Biochemist: Our target is the RNA-binding protein Hfq from Paenibacillus, possibly just one domain of it: MAPTKAELIQDRRLNTLRKNRAICTIIIMNGARIKGTIDAFDKFVVLIRESKSKQYLIYKHAISTIVTDTAVEFDS

The starting binder is a nanobody: QVQLQESGGGLVQAGGSLRLSCAASGTSIRFKIMGWYRQAPGKEREFVATIFIVGNTDYADSVKGRFTISRDNAKNTVYLQMNSLKPEDTAVYYCAVSEFGYGRSEEDFDYWGQGTQVTVSS

Folding the sequences together gives this model.
């Protein structure tokens, strides 16, 4: 199944964060906050790294918000 | 350096089965998106299947119900089980790997194998 236009835009934002190793905060639906850099992502999950020894696998459907400290430019 | 090596191709009669393997080296496939593409002579390379980080899969309409992608992270290998093969499935099959994306576009994949020939006779 092909992704929607909105999903493609969201993936460009995620890939920009990943490529730039930008620090971001992922806020889960239950309010938990996970701060780190994005190692990988696909259609279903995001891998965010808090430290060399700690990585979270977060299902996209559980994500409320992704916060960055600076505006992320899209890479076309 | 990342390398992908496909194997398991060959000649098979229509209705038969083949299992392709793709062994990775230079990276772990754990937490990677893995895909299979194929290219018939004179045609563009086309999407066949993707397996996502936690095991969800996606297939081209032409192979749904006949092909199954799977992975064995301990062996660092991805597989394509191809059943009920048709002459139209004749192609070179390529394995690919990526850290990101939806797995349906060639642009989503960073590294590609050399390919393995599958020939389905009528």
């Amino acid at each position: 199944m092909a992704p929607t236009k909105a999903e493609l835009i969201q993936d460009r934002r995620l890939n920009t964060l990943r490529k730039n190793r930008a620090i971001c905060t992922i806020i889960i639906m239950n309010g938990a906050r996970i701060k780190g850099t994005i190692d990988a992502f696909d259609k279903f999950v995001v891998l965010i790294r808090e430290s060399k020894s700690k990585q979270y696998l977060i299902y996209k459907h559980a994500i409320s918000t992704i916060v960055t400290d600076t505006a992320v430019e899209f890479d076309s | 350096q990342v390398q992908l090596q496909e194997s398991g191709g060959g000649l098979v009669q229509a209705g038969g089965s083949l299992r392709l393997s793709c062994a990775a080296s230079g990276t772990s496939i754990r937490f990677k998106i893995m895909g299979w593409y194929r290219q018939a002579p004179g045609k563009e390379r086309e999407f066949v299947a993707t397996i996502f980080i936690v095991g969800n899969t996606d297939y081209a309409d032409s192979v749904k119900g006949r092909f199954t992608i799977s992975r064995d992270n301990a062996k660092n290998t991805v597989y394509l089980q191809m059943n009920s093969l048709k002459p139209e499935d004749t192609a070179v099959y390529y394995c690919a790997v990526s850290e990101f994306g939806y797995g349906r576009s060639e642009e989503d994949f960073d590294y590609w194998g050399q390919g393995t020939q599958v020939t389905v006779s009528s």

With both chains numbered sequentially, rather than by an antibody scheme, what is the site like?

Structural biologist: It centres on Hfq's stretch from Ala40 to Val45, flanked by hydrophobic Leu47 and Leu57 and a helix bearing Glu7, Asp11 and Arg18. The nanobody's CDR1 and CDR2 cover the hydrophobic side, while CDR3 runs along Hfq's Phe41 toward the helix. All structures and binding effects here are computed, not measured. Each step makes substitutions in the reference, the best nanobody so far.

Biochemist: What comes of Ile33 to Gln with Tyr102 to Ala?

Structural biologist: A predicted loss. In the reference, Ile33 in CDR1 rests against the target's Asp42, and Tyr102 in CDR3 against its Pro3, Glu7, Asp11 and Lys43. Alanine could hardly span that surface, but the variant cannot be placed reliably, and either substitution could be responsible.

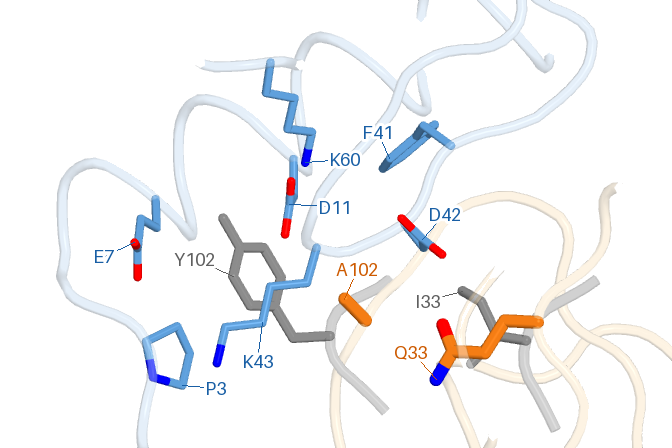
Tyr102 to Ala and Ile33 to Gln near Hfq's Glu7, Asp11 and Asp42, with old side chains gray, new ones orange and target residues blue. Only one of the repeated predictions is pictured each time, with dashes for its possible hydrogen bonds; the discussion ignores those that don't recur across predictions.

Biochemist: And Ile33 to Thr, Asn56 to Arg and Asp58 to Tyr?

Structural biologist: That variant is less likely to bind, by the model. In CDR2, Arg56 keeps asparagine's contact with Hfq's Phe44, and Tyr58 lies against its Met1 and Lys43, where aspartate only grazed Met1. The binder's Arg104 also reaches Hfq's Pro3. However, Thr33 nearly loses Hfq's Asp42, and the binder's Ile53 leaves Leu47. Added peripheral contact apparently fails to compensate.

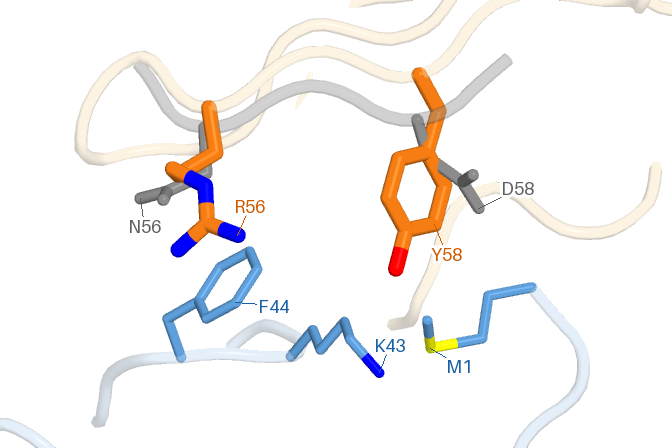
Asp58 to Tyr and Asn56 to Arg beside Hfq's Met1, Lys43 and Phe44.

Biochemist: How about Asn56 to His, Phe100 to Leu and Arg104 to Gly?

Structural biologist: Together they are predicted to be harmful. Asn56 originally meets the target's Phe44, Phe100 its Asn15, Arg18 and Phe41, and Arg104 its Met1. No dependable complex emerges, so the cause is unresolved.

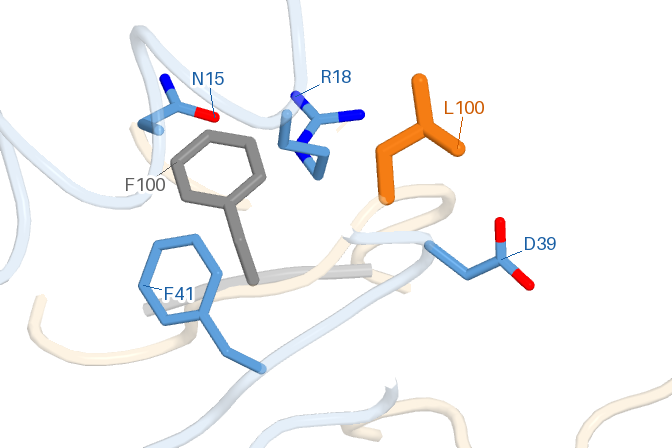
Phe100 to Leu, with the variant laid onto the earlier design's pose, near Hfq's Asn15, Arg18 and Phe41.

Biochemist: What does Phe52 to His do?

Structural biologist: It brings a predicted loss. This CDR2 phenylalanine lies across the target's Asp42, Lys43 and Phe44, whereas histidine leaves the binding arrangement uncertain. A more polar ring probably makes a poorer partner for Phe44.

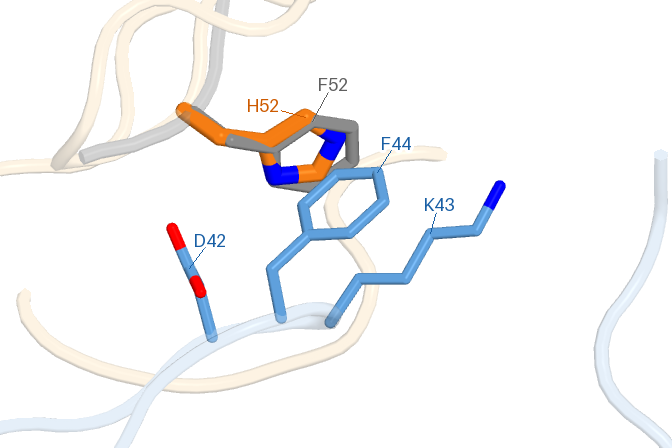
Phe52 to His beside Hfq's Asp42, Lys43 and Phe44.

Biochemist: And next door, Ile53 to Leu?

Structural biologist: That is predicted to be harmful. Both side chains nestle against Hfq's Phe41, Asp42 and Val45, with a backbone hydrogen bond to Asp42, but leucine misses Leu47. Since the two are isomers, I infer that shape matters here as well as hydrophobicity.

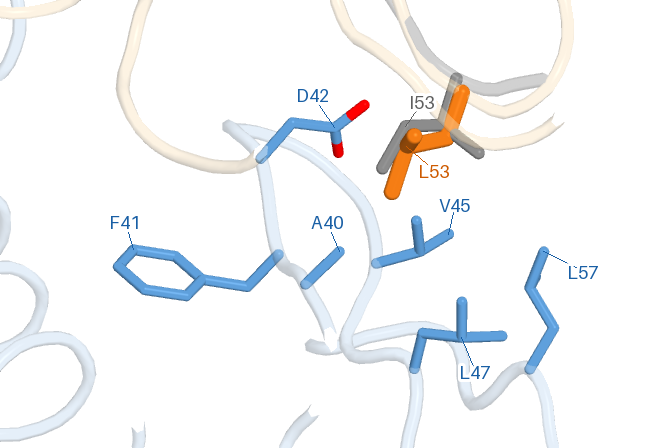
Ile53 to Leu among Hfq's Phe41, Asp42, Val45 and Leu47.

Biochemist: What about Ile53 to Tyr, Asp58 to Ile and Arg104 to Trp?

Structural biologist: A large predicted loss, and the model finds no convincing placement. Tyrosine may be too bulky for isoleucine's niche by the target's Val45. Asp58 and Arg104 meet only the target's Met1 in the reference, though their replacements could contribute too.

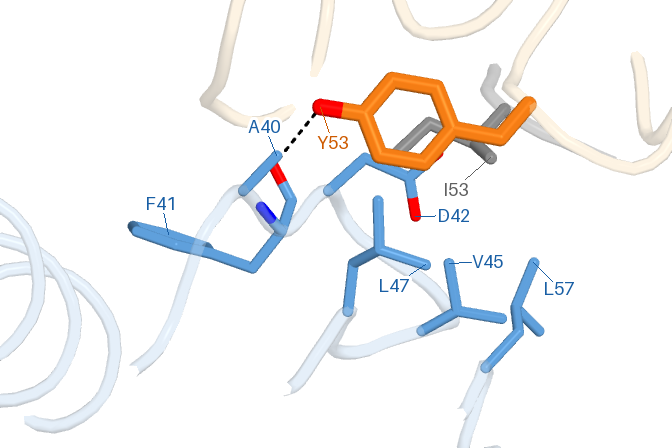
Ile53 to Tyr near Hfq's Phe41, Val45 and Leu47.

Biochemist: Within CDR3, how do Glu99 to Arg, Gly101 to Tyr and Arg104 to Ile fare?

Structural biologist: They are predicted to be harmless, with no gain either. Glu99's salt bridge to Hfq's Arg18 and backbone bond to Phe41 disappear, leaving Arg99 brushing Asp39, Ala40 and Phe41. Ile104 loses Hfq's Met1, while Tyr101 retains glycine's backbone bond to Phe41. The contacts don't explain why so much is tolerated.

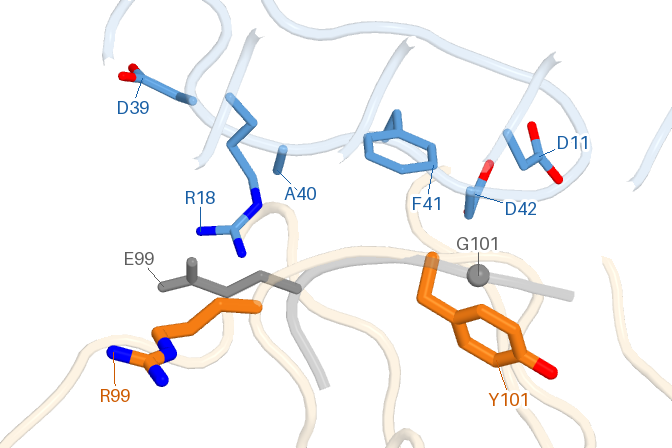
Glu99 to Arg and Gly101 to Tyr near Hfq's Arg18, Asp39 and Phe41.

Biochemist: Take Phe31 to Leu, Ile53 to Lys and Phe100 to Tyr.

Structural biologist: By the model, this nanobody is less likely to bind. Phe31 in CDR1 covers the target's Leu47 and Leu57, while leucine only skims Leu57. Lys53 keeps the backbone bond and adds the target's Ala40, but misses Leu47. Tyr100 preserves the old contacts, and Glu99's salt bridge is lost. Uncovering the hydrophobic patch is one plausible cost.

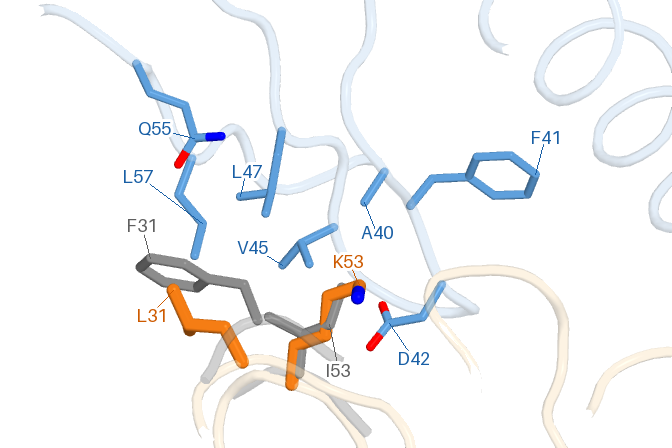
Ile53 to Lys and Phe31 to Leu near Hfq's Val45, Leu47 and Leu57.

Biochemist: And Phe100 to Tyr alone?

Structural biologist: No predicted change to speak of. Either ring sits against Hfq's Asn15, Arg18 and Phe41, so the hydroxyl seems to add little. That points to binder positions 31 or 53 for the previous step's loss.

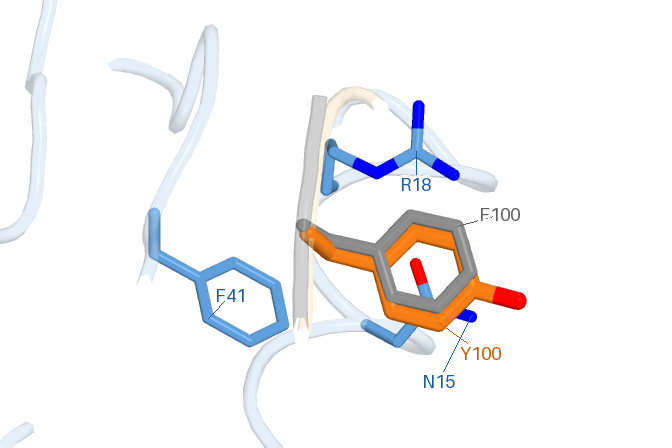
Phe100 to Tyr beside Hfq's Asn15, Arg18 and Phe41.

Biochemist: What happens with Phe52 to Leu, Glu99 to Thr and Phe100 to Gly?

Structural biologist: A predicted gain, and this becomes the reference. Leu52 remains against the target's Asp42 and Phe44, releasing Lys43. Thr99 swaps the Arg18 salt bridge for a hydrogen bond, keeps the backbone bond to Phe41 and meets Ala40, as the binder's Ile53 now does. Gly100 gives up most of the ring's contact. Smaller residues may let the loops settle closer, but no single substitution can take the credit.

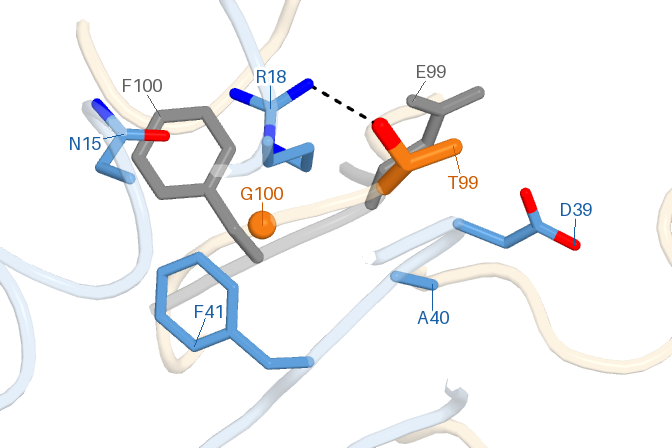
Glu99 to Thr and Phe100 to Gly near Hfq's Arg18, Ala40 and Phe41.

Biochemist: On that reference, what does Gly101 to Tyr do?

Structural biologist: It is predicted to be harmful. Tyrosine touches Hfq's Asp11, Asn15 and Phe41 but forfeits glycine's backbone hydrogen bond to Phe41. That bond survived in the earlier, neutral combination containing Tyr101, so room for a side chain may depend on the surrounding loop.

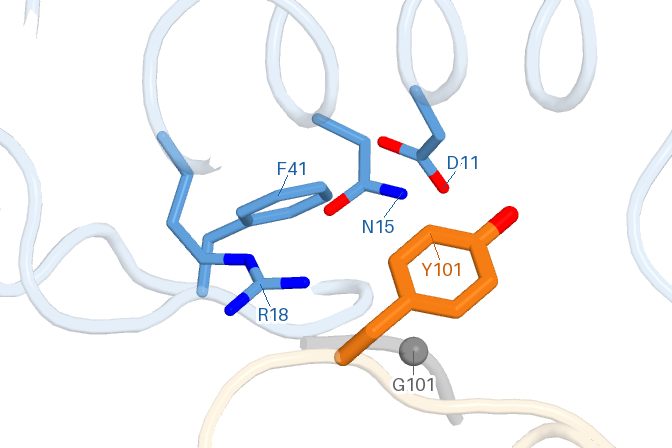
Gly101 to Tyr beside Hfq's Asp11, Asn15 and Phe41.

Biochemist: And Thr99 to Arg?

Structural biologist: Predicted to be harmless, and the reference keeps threonine. Arg99 holds the Ala40 contact and the backbone bond to the target's Phe41. It leans on the target's Arg18 instead of hydrogen bonding, bringing positive charges together, and the binder's Ile53 slips off Leu47. Neither shift seems costly here.

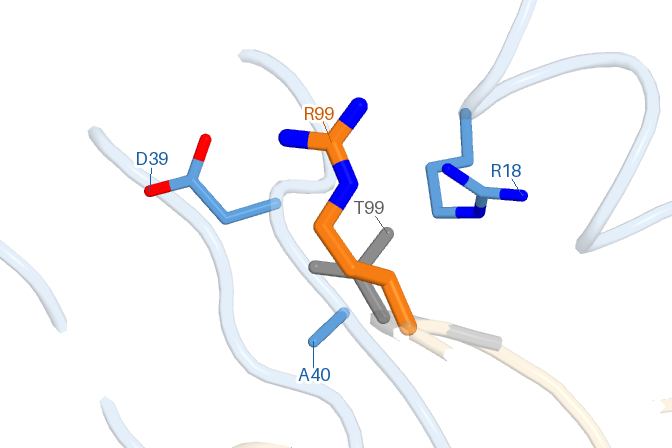
Thr99 to Arg near Hfq's Arg18, Asp39 and Ala40.

Biochemist: What of Phe31 to Ile, Leu52 to Asp and Gly100 to Trp?

Structural biologist: The result is much less likely to bind, by the model, and its position is unclear. Asp52 would put negative charge beside Hfq's Asp42, Ile31 removes the ring covering Hfq's Leu47 and Leu57, and Trp100 adds bulk near its Arg18 and Phe41. Any could contribute.

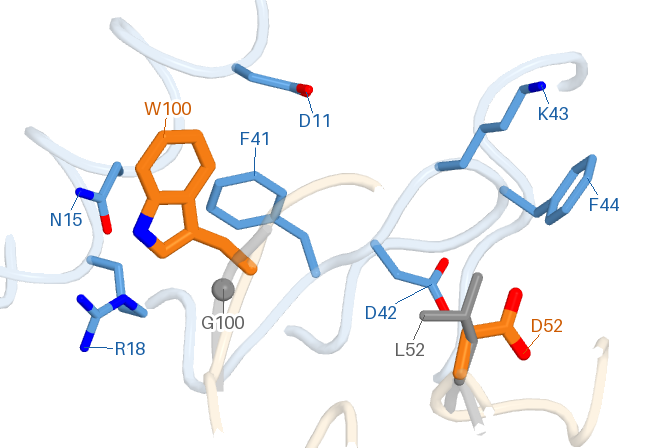
Gly100 to Trp and Leu52 to Asp near Hfq's Arg18, Phe41, Asp42 and Phe44.

Biochemist: How about Leu52 to Pro, Ile53 to Leu and Gly101 to Pro?

Structural biologist: This step gives a large predicted loss, with no trustworthy structure. Proline restricts the backbone and lacks an amide hydrogen, which could disturb CDR2 at the target's Asp42 and Gly101's bond to its Phe41. Leu53 was already unfavorable alone.

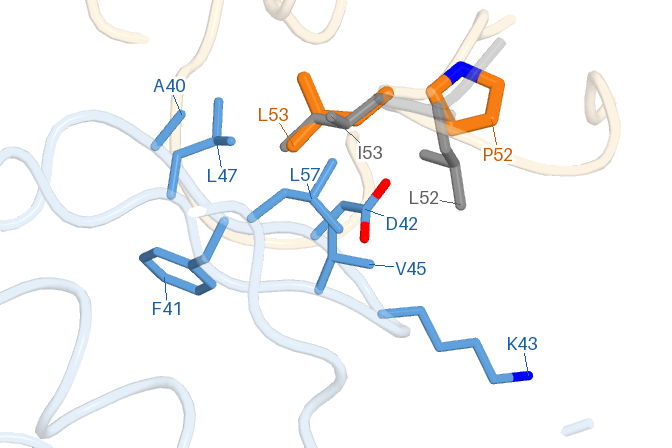
Ile53 to Leu and Leu52 to Pro near Hfq's Phe41, Asp42 and Val45.

Biochemist: Further along CDR3, what about Asp108 to Glu and Asp110 to Glu?

Structural biologist: The pair is predicted to be helpful, and both enter the reference. Asp110 only grazes Hfq's Arg18, whereas the longer Glu110 forms a salt bridge with it. Position 108 makes no lasting target contact either way. Extra reach at 110 is the likelier explanation, though neither substitution is assessed alone.

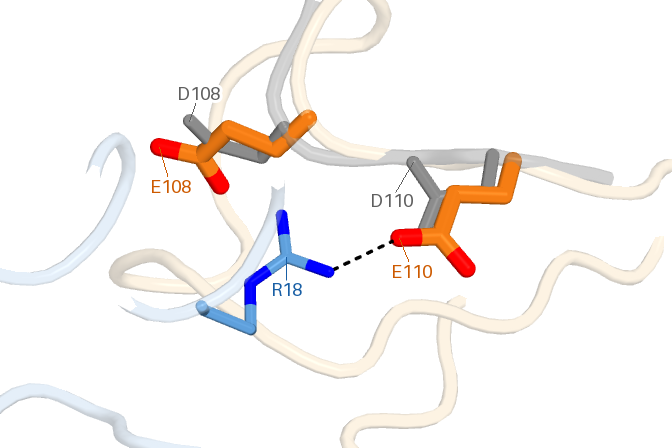
Asp110 to Glu and Asp108 to Glu, shown with Hfq's Arg18.

Biochemist: And Phe31 to Asp, Ile53 to Arg and Tyr102 to Glu?

Structural biologist: They are predicted to be very harmful, and no reliable docking results. Charges replace the hydrophobic side chains facing the target's Val45, Leu47 and Leu57. Tyr102, which in this reference hydrogen bonds to the target's Asp11, becomes an acid that might repel it. The effects cannot be separated.

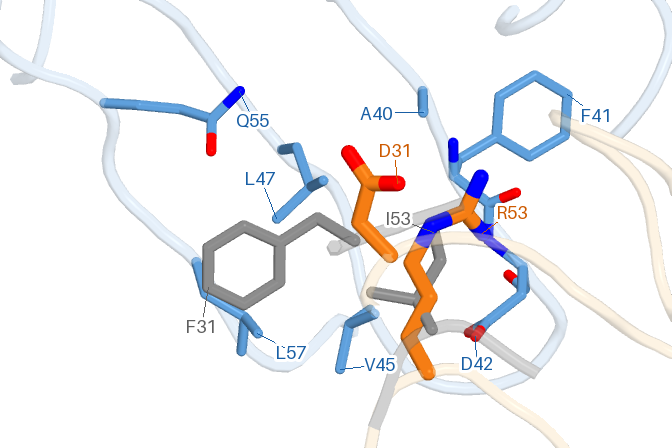
Ile53 to Arg and Phe31 to Asp near Hfq's Val45, Leu47 and Leu57.

Biochemist: What does Thr99 to Pro give?

Structural biologist: A predicted loss. Proline keeps the backbone bond to Hfq's Phe41 and touches Arg18, but loses the Arg18 hydrogen bond and the Ala40 contact. The binder's Val54 also leaves Hfq's Val45. Arginine lost that hydrogen bond without penalty, so loop rigidity or the lost packing is a better guess.

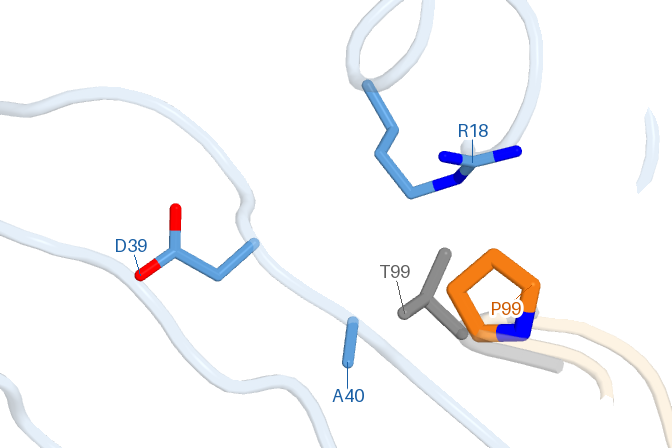
Thr99 to Pro near Hfq's Arg18, Asp39 and Ala40.

Biochemist: And Tyr102 to Arg?

Structural biologist: It makes the nanobody more likely to bind, by the model, and joins the reference. Tyrosine lies against the target's Pro3, Asp11 and Lys43, hydrogen bonding to Asp11. Arginine keeps Pro3 and forms salt bridges with Glu7 and Asp11. Pairing with those acids apparently outweighs the nearby positive charges of the target's Lys43 and Lys60.

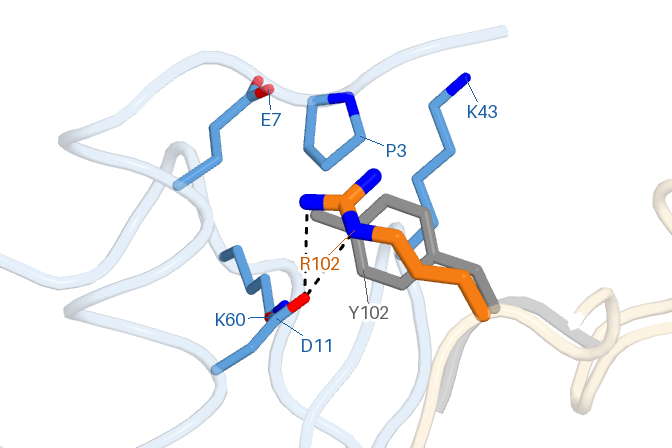
Tyr102 to Arg among Hfq's Pro3, Glu7, Asp11, Lys43 and Lys60.

Biochemist: What about Gly101 to Arg?

Structural biologist: That is a large predicted loss. The backbone bond to Hfq's Phe41 survives, and arginine adds contact with Asn15 and Phe41, so the contacts don't explain it. Perhaps this version of the loop needs glycine's flexibility.

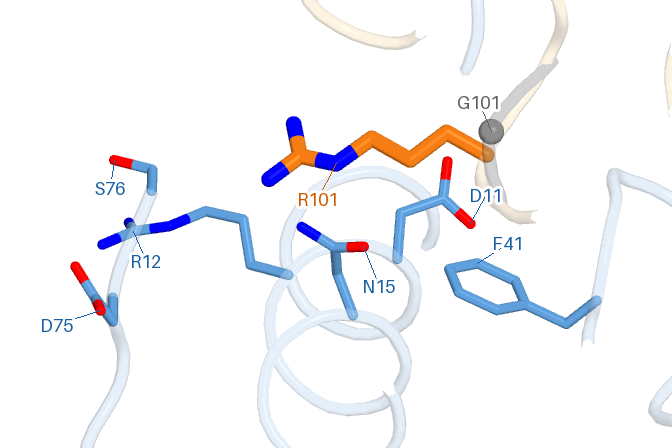
Gly101 to Arg near Hfq's Asp11, Arg12, Asn15 and Phe41.

Biochemist: Which design comes out best overall?

Structural biologist: The one carrying Leu52, Thr99, Gly100, Arg102, Glu108 and Glu110. It is far more likely to bind than the start, by the model, and its interface is confidently predicted: QVQLQESGGGLVQAGGSLRLSCAASGTSIRFKIMGWYRQAPGKEREFVATILIVGNTDYADSVKGRFTISRDNAKNTVYLQMNSLKPEDTAVYYCAVSTGGRGRSEEEFEYWGQGTQVTVSS

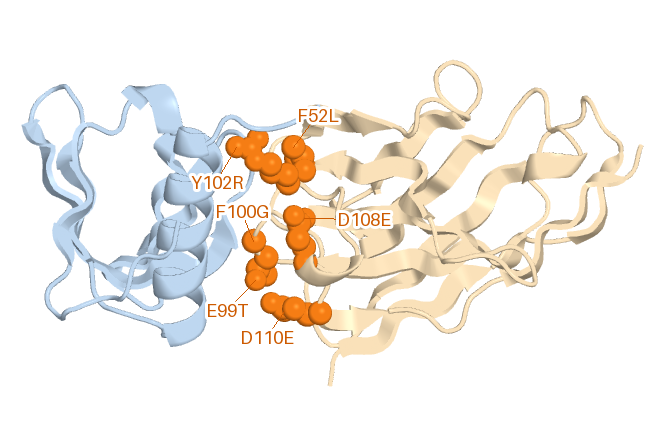
The final complex, with Hfq pale blue, the nanobody pale orange and side chains that differ from the start as orange spheres.

Biochemist: So what does this target want from a binder?

Structural biologist: The predictions favor hydrophobic cover on one side. Binder Ile53 fits against Hfq's Ala40, Phe41, Val45 and Leu47, with a backbone bond to Asp42, and Leu52 meets Hfq's Phe44. Binder Phe31 and Val54 share Hfq's Leu57, though the case for Phe31 rests on combined substitutions and Val54 is never varied.

In CDR3, they favor backbone bonds from positions 99 and 101 to Hfq's Phe41, with threonine or arginine at 99 and glycine at 101. Position 100 needs no ring. Around the helix they favor complementary charges: binder Arg102 for Hfq's Glu7 and Asp11, and probably Glu110 for its Arg18.

They argue against histidine at 52, even leucine at 53, proline at 99, and large side chains at 101 in the Gly100 loop. Combinations that put charges on the hydrophobic patch also fare poorly, and extra contact alone is no assurance of a predicted gain.